# Design review: a minibinder against a CarD-like/TRCF domain protein

The target is a CarD-like/TRCF RNAP-interacting domain-containing protein from Eubacteriales.

Target sequence: MHCVNEYVSYGTQGICQIEAIRSIQFEGCSGAREYYVLHPIDQVQSSIFVPVDNQRLTSRMRPVLSPEEIDRAILSVKGRQLSWVRDRKQRAELFHKILTERKPEDLLLLAGCLYRHAQEEPKGLSSSDAQALKTAEATIEQEFTFSLQLGTQTVGHYIREKLGLAEGAAPGTYE

Starting minibinder sequence: MKLRVFRTRNTVLFFLFDDDDLLAVFEHRVGNEAEARRAIERVRRRVRFEEGRPVEVVVIEVR

Predicted structure:
């Protein structure tokens, strides 16, 4: 259950604010239903209406991570790596799960995995893997910047500092 | 899955269905036809990605 004015992470739409919980009857639909009315913080012209009684979709909503939760997630990936899945279909399913569930630990591990694979492959990442990395980066950047209020510091720099890594450490090194 | 899209002068309204289940509604304000088309394509791609399934788009113009 979420409250009006709460900020939430909602699927691939990123950080949203709950503008209202409202009973709405959309034209062409039978009966009124109760909806969360979400407003993405980076899209002033968009509204999202999620039926309150739809657990599949409301389960995609979670509170924005606190700075303490972000630090804990960063520290939890130290010395860990997401294993490369060779089968393209299974890999895409894994990445899709991580990208839609948006657990910070998993997003960091996914990004690290793809950074390492890109460095090891002369041809670089496949188109679908590159898009997965871009999506993970955007997700991490938006939420960490929002919660930590970083100003001019990049999220990458913040992560390296928390892990105690050298200034020149490669992206995705979580030793 | 079906994304039913209702267009008016100032908005694009999307109804996402899984068979007969209404899962979500998206509303996007637009100022012109080009913005409407971009909004429809953006929502289609996002829904296809999130659901991991083909998404059929049906556009219905409303005055």

Every structure here is a prediction and every binding outcome is inferred from those predictions, with nothing measured.

## Step 1: R29Q

R29Q, in the binder's third strand, is predicted to be neutral. Arginine and glutamine both rest against target Gln45 and form a main-chain hydrogen bond with it, an interaction that needs no positive charge. Binder Glu50 also gains a salt bridge to target Arg60, with no evident benefit. The starting design remains the incumbent, the best design so far.

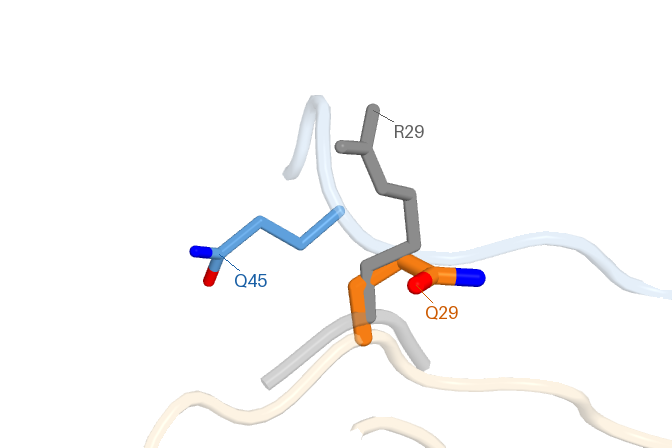
R29Q beside target Gln45, with the old side chain in gray, the new one in orange and the target in blue. In every panel, a dashed line is a polar contact in that particular model; some don't hold up in repeat predictions, and the text doesn't count them.

## Step 2: D18W

With D18W in its second strand, the design is less likely to bind, by the model. Binder Asp18 forms a salt bridge with target Arg56, whereas tryptophan finds no lasting partner on the target. The likely cost is trading a small, complementary charge for a bulky ring with nowhere to settle. Binder Glu50 again pairs with target Arg60, but this does not compensate, and the mutation is dropped.

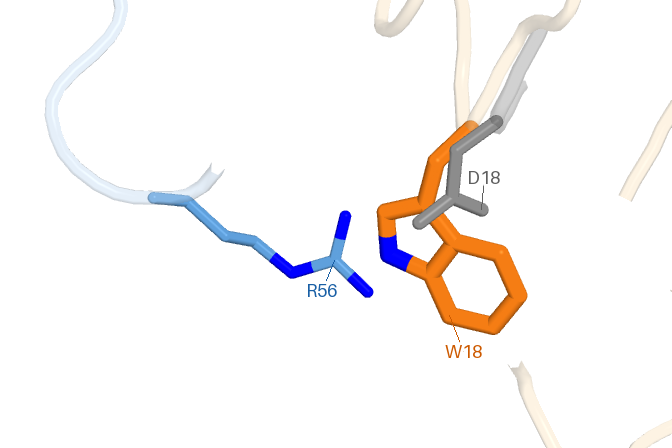
The D18W site with target Arg56.

## Step 3: G52N

G52N, in the loop after the binder's helix, is predicted to stabilize the complex. Glycine only grazes target His96, while asparagine has a side chain to lay against this helical residue. Nearby, binder Glu50 settles against target Arg60 and forms a salt bridge with it.

That bridge brings no improvement in the earlier steps, so the closer fit at target His96 and Arg60 is the more plausible source of the gain. The G52N design becomes the incumbent.

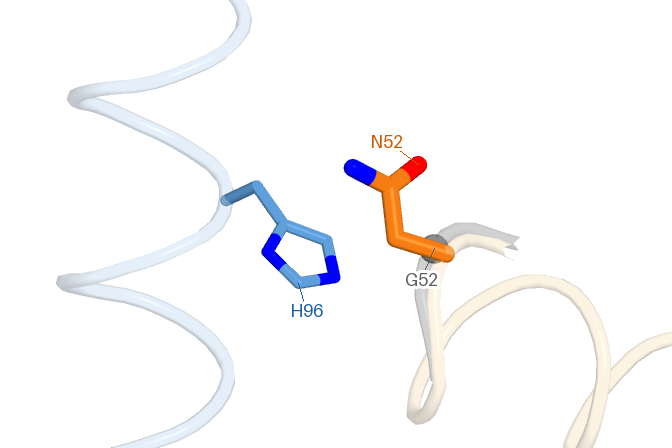
G52N shown with target His96.

## Step 4: F49G

F49G, in the binder's helix, is predicted to be strongly deleterious. Binder Phe49 nestles among target Thr12, His96 and Leu99, and its backbone hydrogen-bonds to His96. Glycine holds none of these contacts.

The damage spreads: binder Glu50 loses its hydrogen bond to the backbone of target Thr12 and its close fit with Arg60, and binder Asp18 parts from target Arg56. A contact gained between binder Glu27 and the target's own Phe49 is little compensation. The binder's ring probably anchors this end of the helix, and glycine may also loosen the helix itself. Phenylalanine stays.

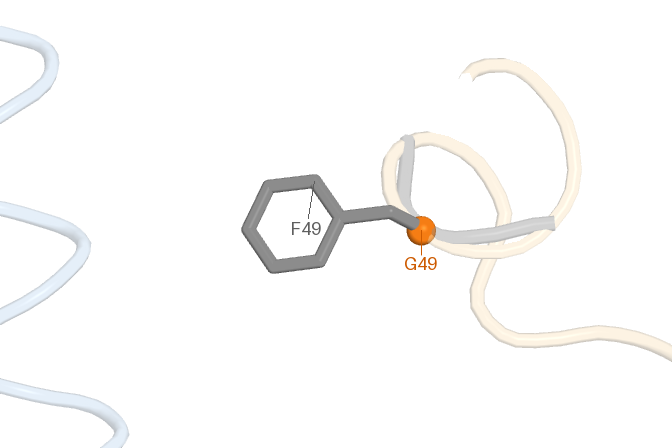
F49G, with the old binder laid onto the new pose and no target residue near enough to draw.

## Step 5: V25W

The third-strand mutation V25W underperforms the incumbent in silico by a wide margin. Binder Val25 sits against target Phe26 and Phe49 and pairs with the latter's backbone. Tryptophan keeps all of this and also reaches target Ile24 and Tyr35, while binder Leu22 comes to rest on target Phe26.

The contacts alone do not explain the loss. One possibility is that the large indole strains a site already well filled by valine, a compact residue that favors strands. Val25 is retained.

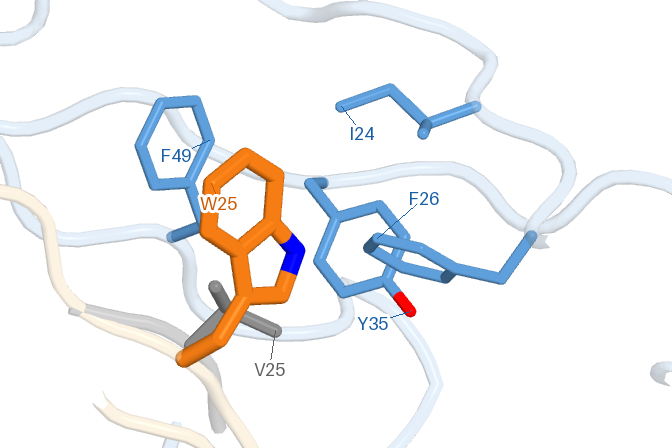
V25W among target Ile24, Phe26, Tyr35 and Phe49.

## Step 6: H28L

Further along the same strand, H28L is predicted to destabilize the complex. Binder His28 hydrogen-bonds to target Ser46, which the nonpolar leucine only brushes. Next door, binder Arg29 loses its main-chain hydrogen bond with target Gln45, suggesting that leucine's shape disturbs the end of the strand pairing. The incumbent is unchanged.

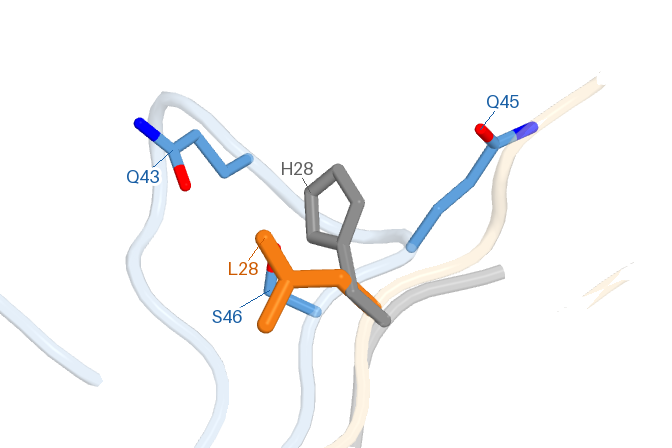
H28L with target Gln43, Gln45 and Ser46.

## Step 7: H28V

At the same position, H28V is predicted to be beneficial. Valine also gives up the hydrogen bond to target Ser46 and makes only light contact with Gln45 and Ser46, but the main-chain bond from binder Arg29 survives.

Losing histidine's hydrogen bond therefore cannot by itself explain the leucine result. With no new interaction to credit, a reasonable inference is that β-branched valine supports the extended backbone needed for pairing. H28V joins G52N in the incumbent.

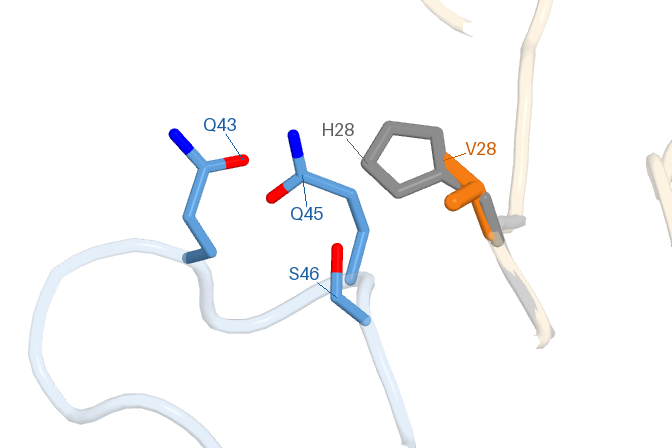
H28V with target Gln43, Gln45 and Ser46.

## Step 8: A24S

A24S, also in the third strand, makes the design more likely to bind, by the model. Binder Ala24 lies at the fringe of target Phe49, Pro51 and Leu57. Serine adds a hydroxyl that hydrogen-bonds to the backbone of target Phe49, the residue with which binder Val25 already pairs. This plausibly reinforces the strand pairing while adding very little bulk, and the mutation is carried forward.

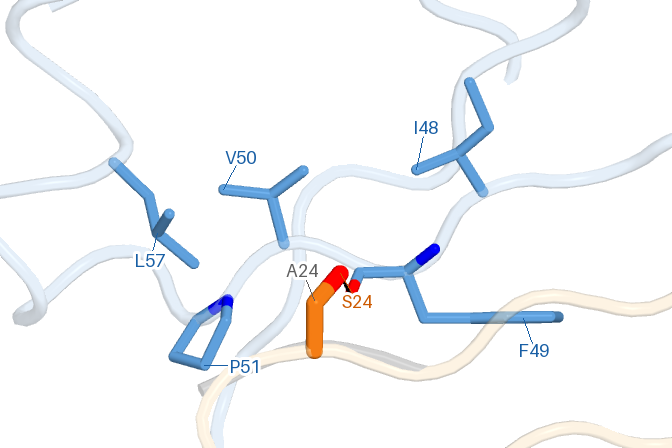
A24S alongside target Ile48, Phe49, Val50, Pro51 and Leu57.

## Step 9: R42Y

The helix mutation R42Y performs about as well as the incumbent in silico. Binder Arg42 has only glancing contact with target Gln43 and Ser46, whereas tyrosine lies against Gln43 and hydrogen-bonds to it. Meanwhile, binder Arg46 loses its hydrogen bond to target Gln13. The changes may cancel, or neither may matter much. Arg42 is kept.

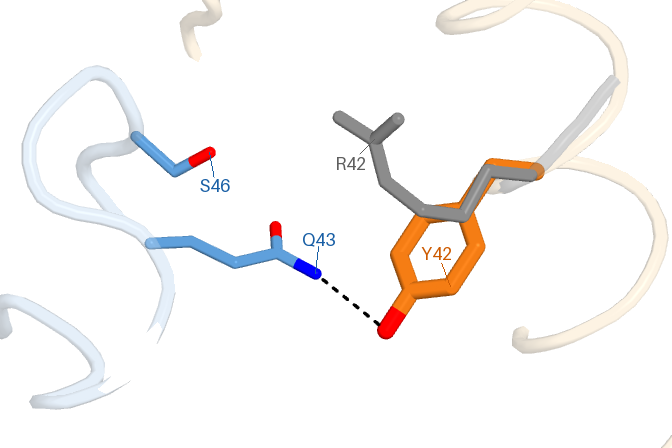
R42Y near target Gln43 and Ser46.

## Step 10: L23T

L23T, early in the third strand, is predicted to be neutral. Binder Leu23 skims target Pro51, Asn54, Arg56 and Leu57, and threonine adds only equally faint contact with Tyr35 and Phe49.

The salt bridge from binder Asp18 to target Arg56 disappears, as does the hydrogen bond from binder Ser24 to target Phe49. However, binder Arg53 no longer sits close to target Arg56, and relief of that repulsion may offset the losses. The incumbent stands.

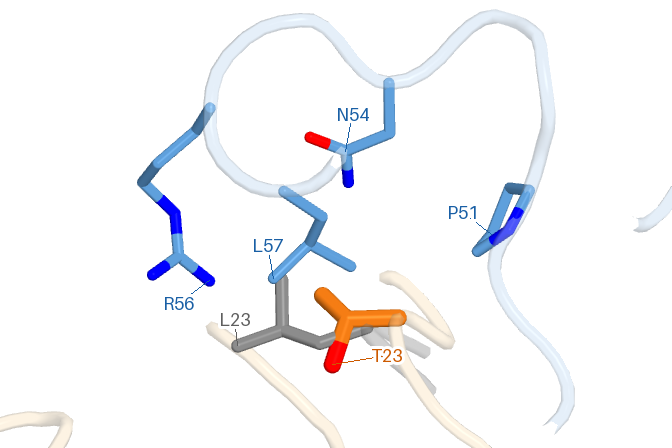
L23T with target Pro51, Asn54, Arg56 and Leu57.

## Step 11: R29S

By the model, R29S leaves the design about as likely to bind as before. In the incumbent, binder Arg29 leans on target Gln45 and hydrogen-bonds to it through both side chain and backbone. Serine keeps only the backbone bond. Together with R29Q, this suggests that the main chain does the useful work at this strand position. The mutation is not adopted.

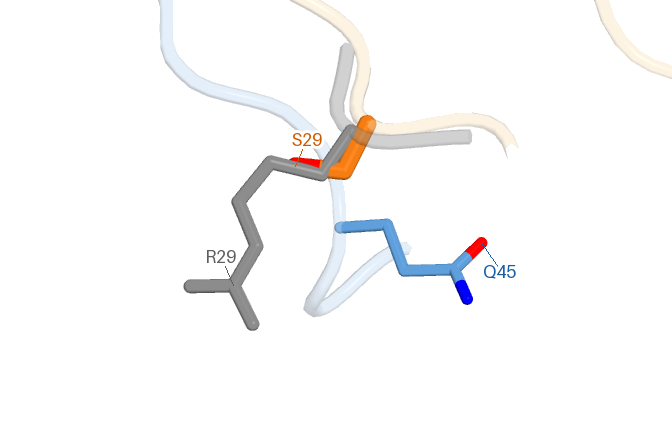
The R29S site with target Gln45.

## Step 12: V28N

V28N roughly matches the incumbent in silico. Asparagine restores a hydrogen bond to target Ser46, which binder Val28 only grazes. Histidine makes such a bond too, yet is outperformed by valine, so the bond does not sort the variants at this strand position. Size may be the better guide, since valine and asparagine are both smaller than histidine and leucine. Val28 remains.

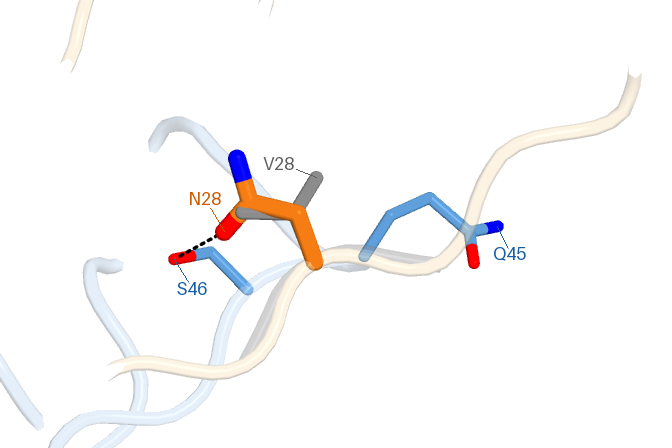
V28N beside target Gln45 and Ser46.

## Step 13: R42T

In the binder's helix, R42T is predicted neither to stabilize nor to destabilize the complex. The marginal contacts of binder Arg42 with target Gln43 and Ser46 vanish with the shorter threonine. Since tyrosine adds contact and threonine removes it to equally little effect, the position appears peripheral. The incumbent keeps arginine.

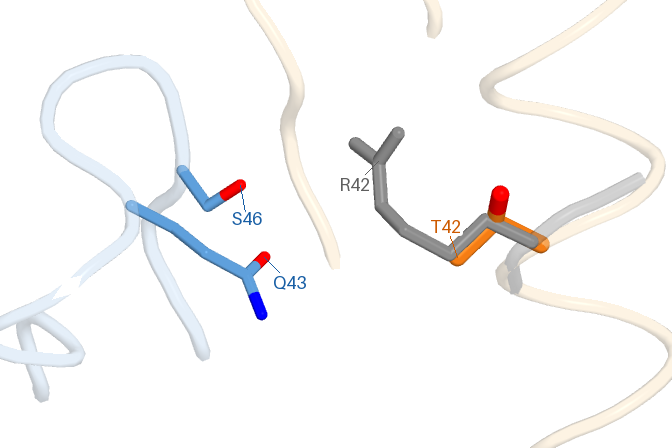
R42T near target Gln43 and Ser46.

## Step 14: F26M

The prediction for F26M, in the middle of the third strand, is neutral. Binder Phe26 covers target Ile48, and methionine does the same, so a flexible hydrophobic chain seems able to replace the ring. Binder Ser24 loses its hydrogen bond to the backbone of target Phe49 at no clear cost, a reason for caution in crediting the A24S gain wholly to that bond. The binder retains Phe26.

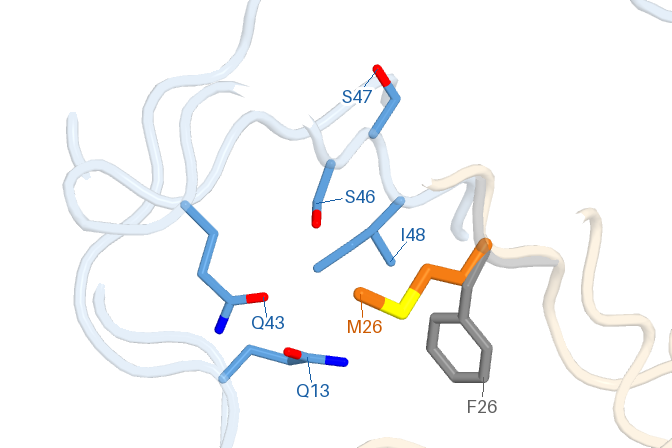
F26M with target Gln13, Gln43, Ser46, Ser47 and Ile48.

## Step 15: R44K

R44K performs on a par with the incumbent in silico. Neither arginine nor lysine at this helix position makes sustained contact with the target. The swap preserves both positive charge and a liking for helices, which probably explains the lack of effect. It is not carried forward.

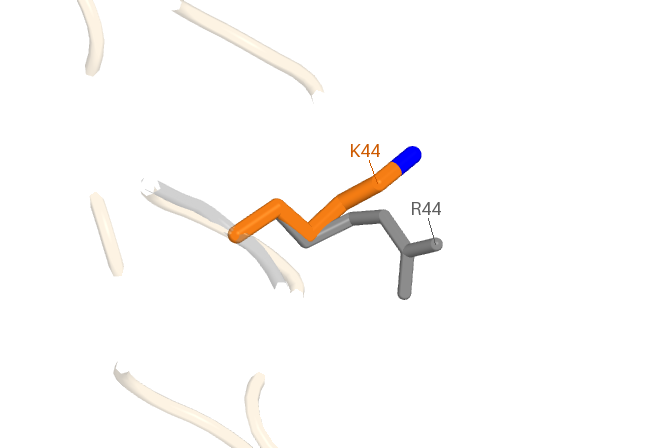
The R44K site, with no target residue close enough to draw.

## Step 16: R46A

R46A, also in the helix, is predicted to be neutral. Binder Arg46 lies along target Thr12 and Gln13 and hydrogen-bonds to Gln13, while alanine scarcely reaches either. These contacts may be worth little once the cost of ordering a long side chain is paid, or alanine's helix preference may make up for them. The incumbent is unchanged.

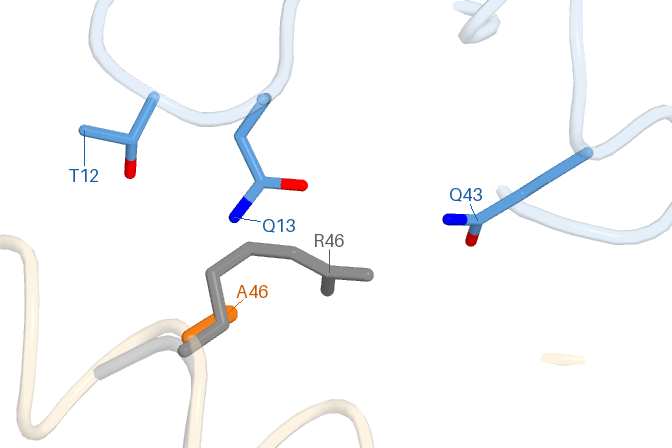
R46A with target Thr12, Gln13 and Gln43.

## The resulting design

The best design overall carries A24S, H28V and G52N. It far outperforms the starting design in silico, and its interface is predicted with confidence.

Final sequence: MKLRVFRTRNTVLFFLFDDDDLLSVFEVRVGNEAEARRAIERVRRRVRFEENRPVEVVVIEVR

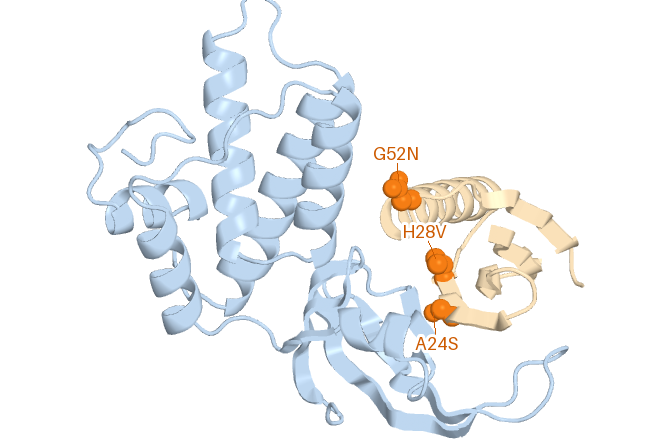
The whole final complex, with the target in pale blue, the binder in pale orange and the side chains that differ from the start as orange spheres.

## What this target wants from a binder

The predictions favor a binder strand that extends the target's sheet, with binder Val25, Glu27 and Arg29 pairing through their backbones with target Phe49, Ser47 and Gln45, respectively. Compact side chains do best at several points along it: serine at 24, valine at 25 against target Phe26 and Phe49, and valine or asparagine at 28. Binder position 26 accepts either phenylalanine or methionine as hydrophobic cover for target Ile48.

They also favor an anchor at the end of the binder's helix, with Phe49 seated among target Thr12, His96 and Leu99 and binder Asn52 adding contact with His96. Acidic side chains at binder positions 18, 50 and 51 complement target Arg56 and Arg60, although only position 18 is tested directly.

The substitutions to avoid in the binder, by the model, are glycine at 49 and tryptophan at 25 above all, followed by tryptophan at 18 and leucine at 28. Positions 23, 29, 42, 44 and 46 tolerate the mutations tried without gaining from them. Extra contact alone is a poor guide on this target, where the predicted gains come from modest side chains placed along the paired strand and beside the aromatic anchor.